# Side-chain replacements at a nanobody interface with a bacterial C40 peptidase

The surface covered by the nanobody lay on a bacterial C40 family peptidase and was assembled mainly from two stretches of its chain. One ran from a strand bearing an arginine into a loop with a proline and acidic side chains. The other, near the C-terminus, led from a helix through a short loop into a strand. The structures and binding outcomes described here were all predicted by computation, and none came from an experiment.

Target sequence: MGDLPAWAAEYVGLPFRPHGRGPDGYDCWGLVRRVLAERWGVDLPGYDGRYATVTDPRIAETIEAEARAWRRVDPAEARPGDVVVLRVLSLPLHTGVLVAPPAFLHVMEGVDSVIDRLDRAHWARRIVGVYRHAALA

Starting nanobody (VHH) sequence: QVQLVESGGGLVQAGGTLKLSCAASGSISSMVYMAWYRQAPGKQRELVASIMSSGDTDYADSVKGRFTISKDNAENTLYLRMNSLKPEDTAVYYCKATRRLDGYGVIYWGQGTQVTVSS

The predicted pose of the binder on its target:
Amino acid sequence: MGDLPAWAAEYVGLPFRPHGRGPDGYDCWGLVRRVLAERWGVDLPGYDGRYATVTDPRIAETIEAEARAWRRVDPAEARPGDVVVLRVLSLPLHTGVLVAPPAFLHVMEGVDSVIDRLDRAHWARRIVGVYRHAALA
Amino acid sequence: QVQLVESGGGLVQAGGTLKLSCAASGSISSMVYMAWYRQAPGKQRELVASIMSSGDTDYADSVKGRFTISKDNAENTLYLRMNSLKPEDTAVYYCKATRRLDGYGVIYWGQGTQVTVSS
């Protein structure tokens, strides 16, 4: 039981698709983009073709080019709409969106989208960062 | 509750090196986030470097390549190694830590240590 916003349930059970930007399925970033666009009116870049794998050096250049749009925040100060970046095996950068911190929404290959919790040990030790878009300020 | 005590500040010539320490009164192995901030006179406090429980680090652009954040869980201490110091690095340096307690974060701040870099 939690104090999740009613709208968060609308994003649960969406299928994963590699490079998916909807409506038929989403990758991790595609889901974040949809949520921020629909709930906060923020139109995030697609970064299409910029991260085929986490080992692609162009992913780092794309993230750095967006550094002024994003501010890193302490996870304890997270707010709804903040984006979490998580480390997974073999270093694909994984993203999700905080819906009611520490609850976050994400989608992974092989699993439909779910609401998970950042404060559970297996996620807490994998946090690369929590980021707030300048438009949410 | 956890207390954070910074040490290692002082006066140093430009180009020099300092190593700051932040000793915690409790375990730091469970901290989600630890960081160094600094505040120069007349300026707002700014993030210098941070380290997540994952081990992932981040640095302000002004210190990248010169400063290194690290921690020692056995000694419950956070470090900031500062190389190639510039007069612009002069500030009070603060340690920050966020503890995860049953899904609720608790934030602690140290009282700061002065770093002065003379030209």

Residues were numbered sequentially along each chain, without an antibody numbering scheme. In the starting model, CDR1 lay against target D74 and P75, CDR2 reached from target R72 to the A124–V128 segment, and CDR3 met target D74, A76, E77 and D119. Each variant was built from, and compared with, the best design up to that point, called the parent sequence. All replacements were made in the nanobody.

## The flank of CDR2 and the middle of CDR3

The CDR2 replacement D58E was expected to hurt binding. Nanobody D58 had rested against target R72 and formed a salt bridge with it, whereas the variant could not be placed reliably on the target. Glutamate keeps the negative charge but adds a methylene, so the reach of the side chain may have mattered. The parent sequence was retained.

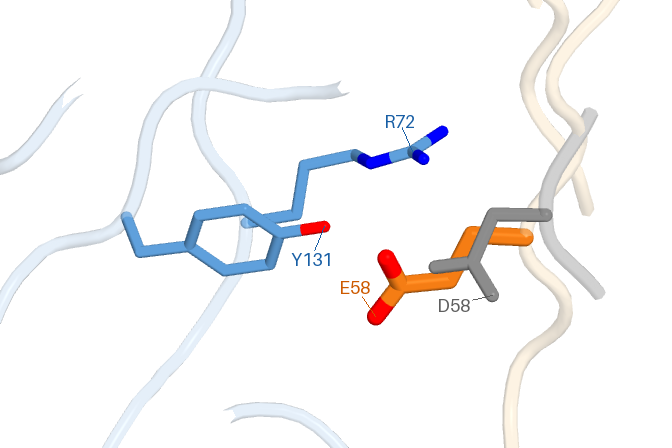
D58E is shown near target R72 and Y131, with the old side chain in gray, the new one in orange and target residues in blue. Each close-up shows one of several predicted models, with close polar atoms joined by dashes; a bond that most other predictions lack is treated as absent in the text.

R100Y, in CDR3, was expected to help greatly. The arginine had only grazed target A124, but the tyrosine settled against target P102, L118 and D119. Elsewhere, nanobody V32 gained contact with target A124, and nanobody M52 with target V128 and G129. An aromatic ring offers a broad, rigid face to proline and leucine, and the gains in the other loops suggested that the whole nanobody sat more closely. This variant became the parent sequence.

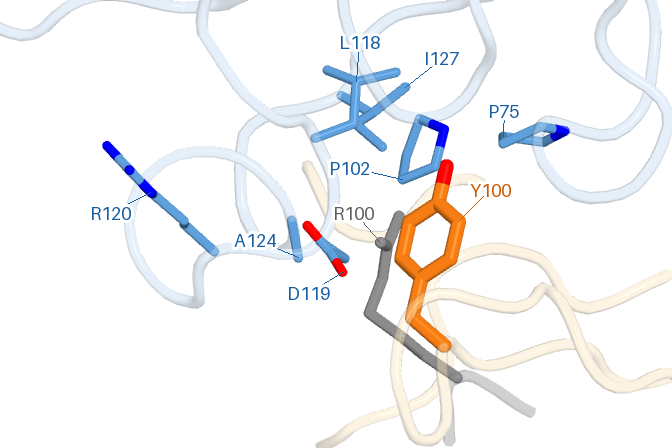
R100Y is shown with target residues including P102, L118, D119 and A124.

V32F/Y100F was expected to hurt substantially and was discarded. In the parent sequence, V32 of CDR1 fitted against target P75, A124 and I127, while nanobody Y100 covered the patch around target L118. No dependable model of the variant complex emerged. A phenyl ring might have crowded the space occupied by valine, or the tyrosine hydroxyl might have been needed, but the paired replacements could not separate these possibilities.

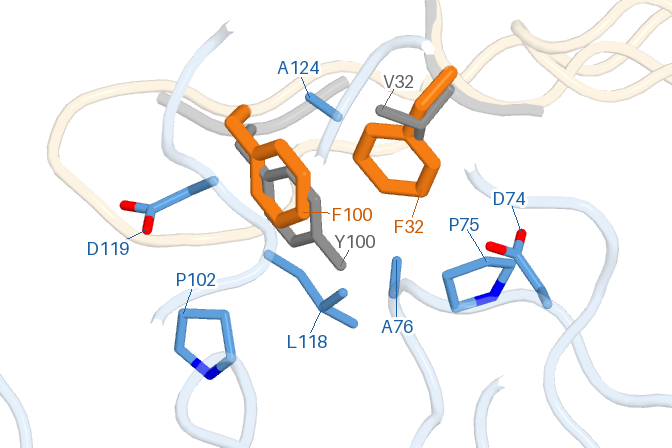
V32F and Y100F are shown with target residues including P75, P102, L118, D119 and A124.

## CDR2 along the C-terminal segment, and the CDR3 loop

The pair S54A/D102Y, spanning CDR2 and CDR3, was expected to help. Nanobody S54 had touched target R126 and V128 and had hydrogen-bonded to the backbone of target I127 through both its main chain and its side chain. Alanine gave up the side-chain bond but kept the main-chain one, and lay against target R126, I127 and V128. Neither aspartate nor tyrosine at nanobody position 102 made a lasting contact, and nanobody I107 lost its contact with target E77. A methyl group plausibly suited the partly nonpolar surface beside position 54, although neither replacement could be credited alone. Both were carried forward.

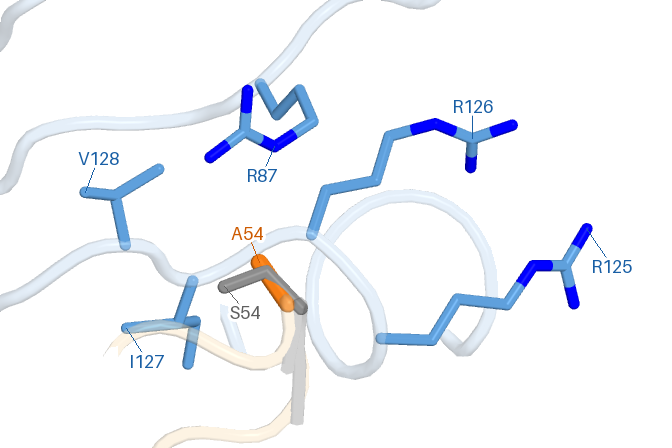
S54A is shown with target R87 and R125–V128.

With D56Y in CDR2, predicted binding was essentially unchanged. The aspartate had formed a salt bridge with target R87 and touched target V128. Tyrosine hydrogen-bonded to that arginine and lay against both residues, while nanobody Y100 gained a hydrogen bond to the backbone of target P75. These contacts may have compensated for the lost charge pair. The parent sequence kept D56.

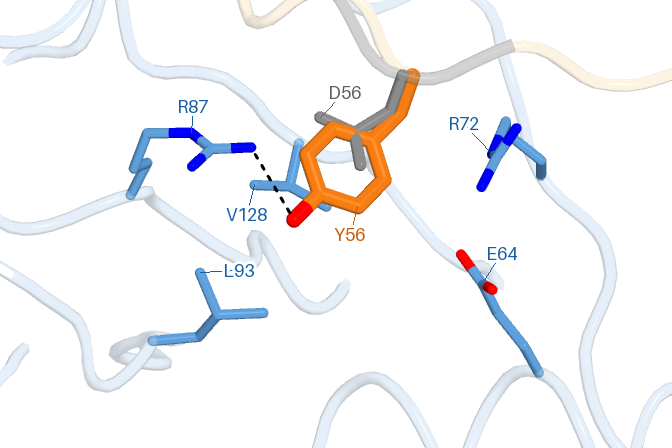
D56Y is shown with target residues including R72, R87 and V128.

A large setback came with D58Y/G103A, which was expected to hurt and was not kept. In this parent sequence, nanobody D58 leaned on target R72, and G103 of CDR3 skimmed target P102, R117 and D119. The position of the variant on the target was uncertain. Tyrosine lengthened a side chain at which glutamate had already been unfavorable, and alanine restricts the backbone shapes open to glycine, so either could have contributed.

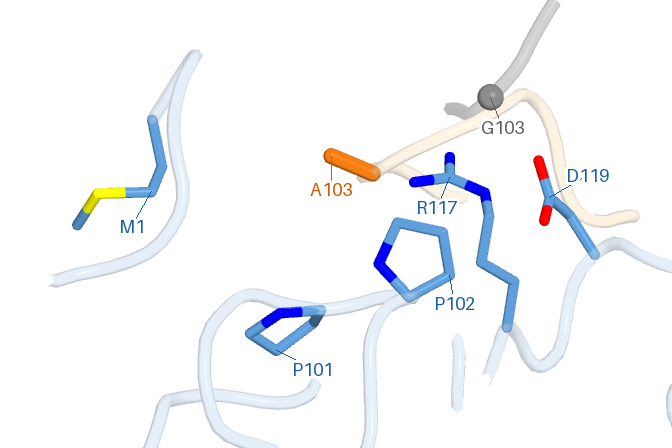
G103A is shown near target P102, R117 and D119, with the variant laid onto the pose of the parent sequence.

S53R/Y100M was also expected to hurt severely. S53 of CDR2 had hydrogen-bonded to the backbone of target A124 and I127 and touched target R125, and arginine retained only the R125 contact. Methionine at nanobody position 100 met target A76 and D119 but no longer reached target P102 or L118. The contacts that nanobody V32 and M52 had gained with R100Y disappeared as well. Loss of the short hydrogen-bonding side chain, loss of the ring, or both could have loosened the fit, and the parent sequence stood.

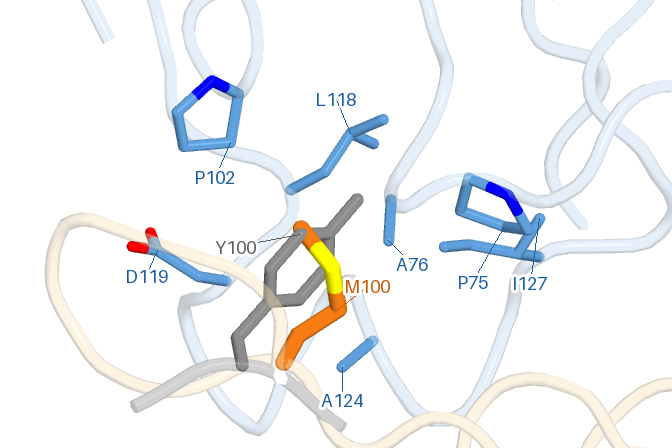
Y100M is shown with target residues including A76, P102, L118 and D119.

The single CDR2 replacement M52F was expected to help, and it entered the parent sequence. Phenylalanine touched the same target residues as methionine, namely R72, P75, I127, V128 and G129, and nanobody D58 recovered its salt bridge with target R72. Position 52 thus bridged the two main stretches of the site. With its partners unchanged, the ring probably filled this largely nonpolar space more completely than the flexible methionine had.

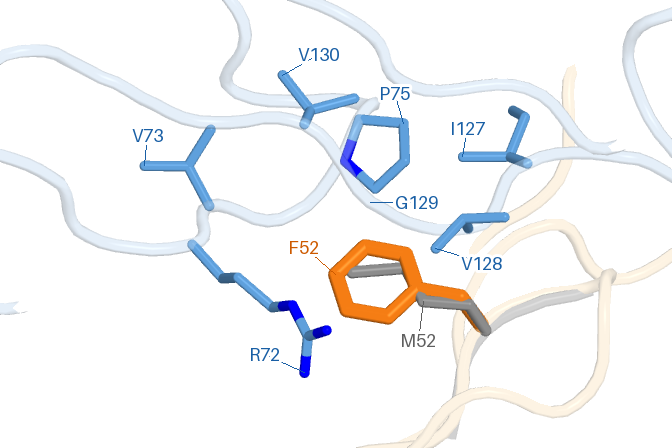
M52F is shown with target residues including R72, P75, I127, V128 and G129.

A54S/Y100R, which restored two starting residues, was expected to hurt considerably. Nanobody A54 had lain along target R126–V128 with its main-chain bond to I127, and nanobody Y100 against target P102, L118 and D119. No trustworthy arrangement was found for the variant, and it was dropped. The result agreed with the earlier benefit of the tyrosine, but did not show what the serine contributed.

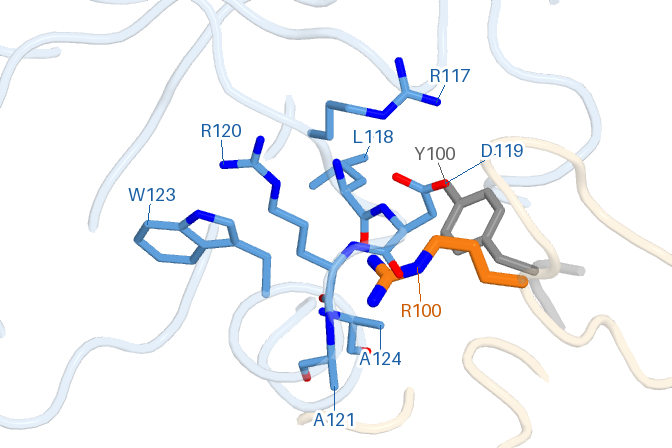
Y100R is shown near target L118, D119 and A124, with the variant laid onto the pose of the parent sequence.

## The R72–E77 stretch and its CDR3 neighbors

In CDR1, Y33K was expected to hurt markedly. The tyrosine had covered target D74 and P75, and with lysine the complex could not be modelled with confidence. Although lysine could in principle pair with the aspartate, it lacks a flat face to lay against proline. The ring therefore appeared more valuable here than a complementary charge, and Y33 was retained.

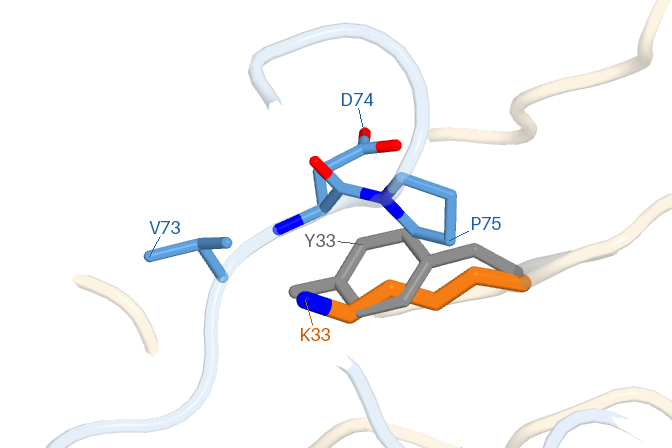
Y33K is shown near target V73, D74 and P75, with the variant laid onto the pose of the parent sequence.

T57E, in CDR2, was expected to make little difference and was not adopted. The main chain of the threonine had hydrogen-bonded to target R72, whereas glutamate only brushed that residue. No salt bridge formed despite the opposite charges, and the neutral outcome suggested that the original bond was not essential.

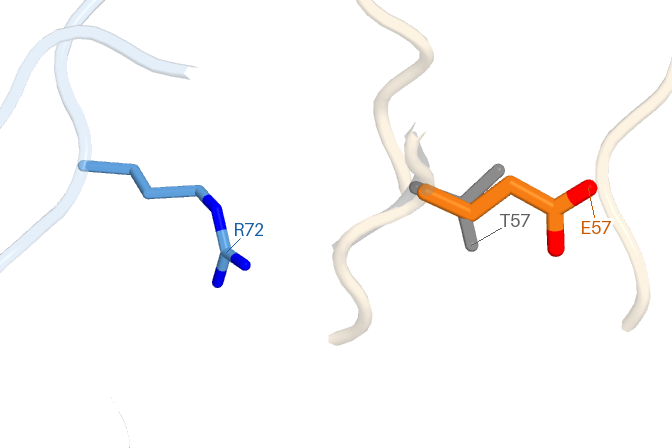
T57E is shown beside target R72.

The CDR3 pair T98P/G103R was expected to hurt heavily. Nanobody T98 had hydrogen-bonded to target D74 and rested against D74 and A76, while the backbone of nanobody G103 had bonded to target D119. The variant had no well-defined placement and was set aside. Proline removes the hydroxyl and constrains the main chain, and arginine adds bulk where there had been no side chain. Either could have distorted the loop.

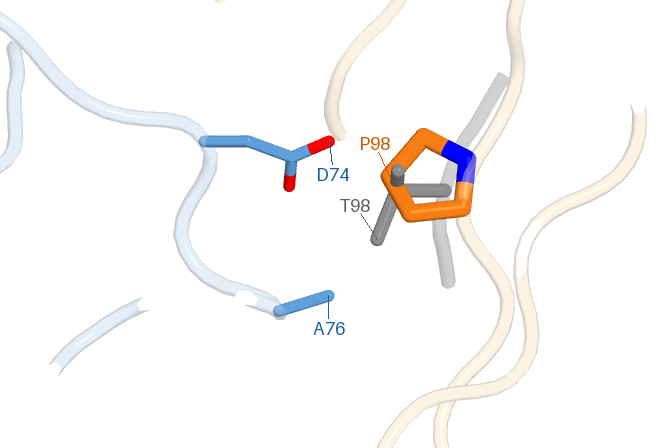
T98P is shown near target D74 and A76, with the variant laid onto the pose of the parent sequence.

Made alone, Y100R was expected to hurt sharply, and the parent sequence was kept. The tyrosine contacts with target P102, L118 and D119 gave way to a complex too uncertain to interpret. This reversion was thus sufficient for a large loss without A54S, supporting a preference for the ring over a long, charged chain. The contacts did not explain why the starting design could be placed on the target with R100 while this variant could not.

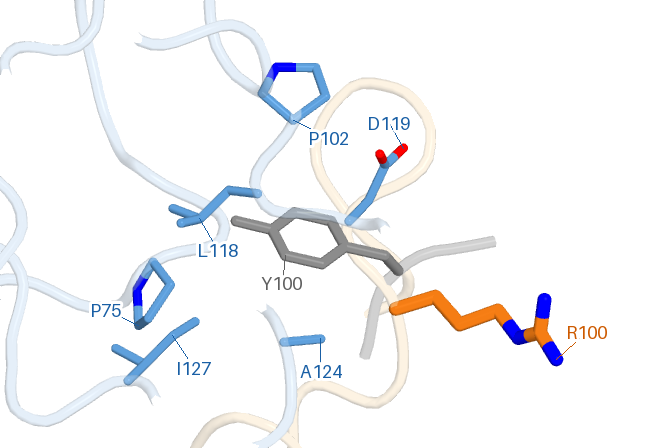
Y100R is shown with target residues including P102, L118, D119 and A124.

For I107T in CDR3, neither help nor harm was expected. Isoleucine had lain against target A76 and E77, whereas threonine made only glancing contact with target D74 and A76. Nanobody T98 also ceased to press against target D74. These nonpolar contacts apparently contributed little, and I107 stayed in the parent sequence.

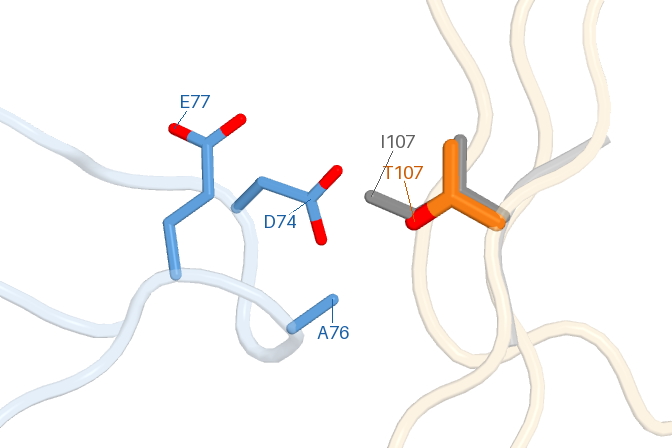
I107T is shown with target D74, A76 and E77.

Y102E, also in CDR3, left predicted binding about where it was and was not carried forward. The tyrosine had no persistent partner on the target, and glutamate came only fleetingly near target D119. Tolerance of both an aromatic and an acidic side chain suggested that the position lay outside the core of the interface. It also hinted, without proving, that S54A had supplied the benefit of S54A/D102Y.

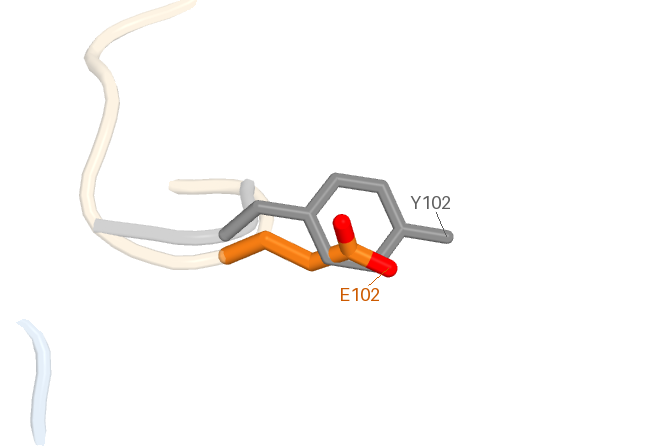
Y102E is shown with no target residue close enough to be drawn.

The CDR3 replacements K96N/I107Y were expected to hurt greatly and were discarded. Nanobody K96 had formed salt bridges with target D74 and E77, beside the contacts of nanobody I107 with target A76 and E77. No reliable complex was obtained for the variant. Neutral, shorter asparagine could not reproduce those charge pairs, but tyrosine might also have crowded the loop, since tolerance of a small threonine at position 107 said little about a large ring.

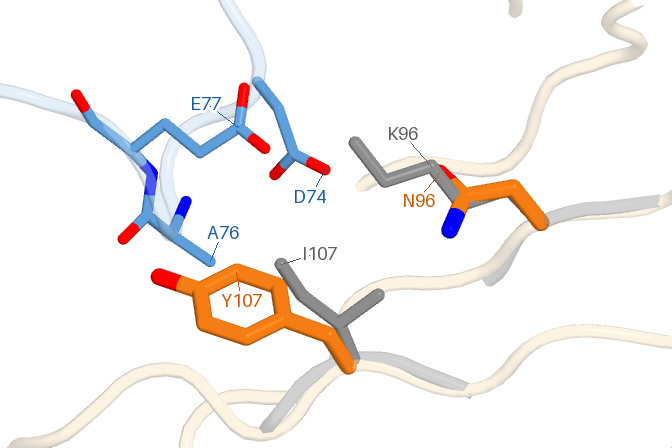
K96N and I107Y are shown near target D74, A76 and E77, with the variant laid onto the pose of the parent sequence.

## What the target wants from a binder

The best design overall carried M52F/S54A/R100Y/D102Y. Its interface was modelled with confidence, and it was predicted to bind far better than the starting nanobody.

Final nanobody sequence: QVQLVESGGGLVQAGGTLKLSCAASGSISSMVYMAWYRQAPGKQRELVASIFSAGDTDYADSVKGRFTISKDNAENTLYLRMNSLKPEDTAVYYCKATRYLYGYGVIYWGQGTQVTVSS

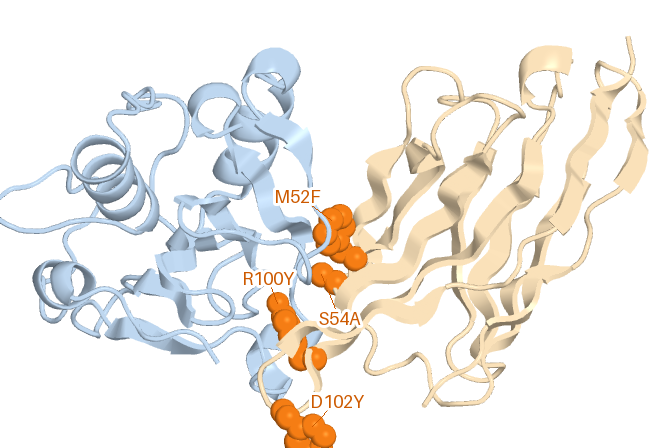
The whole final complex is shown with the target in pale blue, the nanobody in pale orange and the side chains that differ from the start as orange spheres.

The predictions favored aromatic side chains at three nanobody positions: Y100 against target P102, L118 and D119, F52 between target P75 and I127–G129, and Y33 over target D74 and P75. They also favored the short acid D58 beside target R72. Each preference was supported by a single replacement.

Evidence from paired replacements was less specific. It favored keeping nanobody V32, S53 and A54 small along target A124–V128, with the serine hydroxyl available to the target backbone. It likewise favored K96 and T98 facing the acidic target loop, and glycine at nanobody position 103. Nanobody positions 56, 57, 102 and 107 each accepted a different side chain with little predicted effect.

The clearest things to avoid, according to the predictions, were long basic side chains in place of the rings at nanobody positions 33 and 100, and a longer acid at position 58. Pairs that added bulk at positions 32, 53 or 103, or removed the charge at position 96, were also strongly disfavored.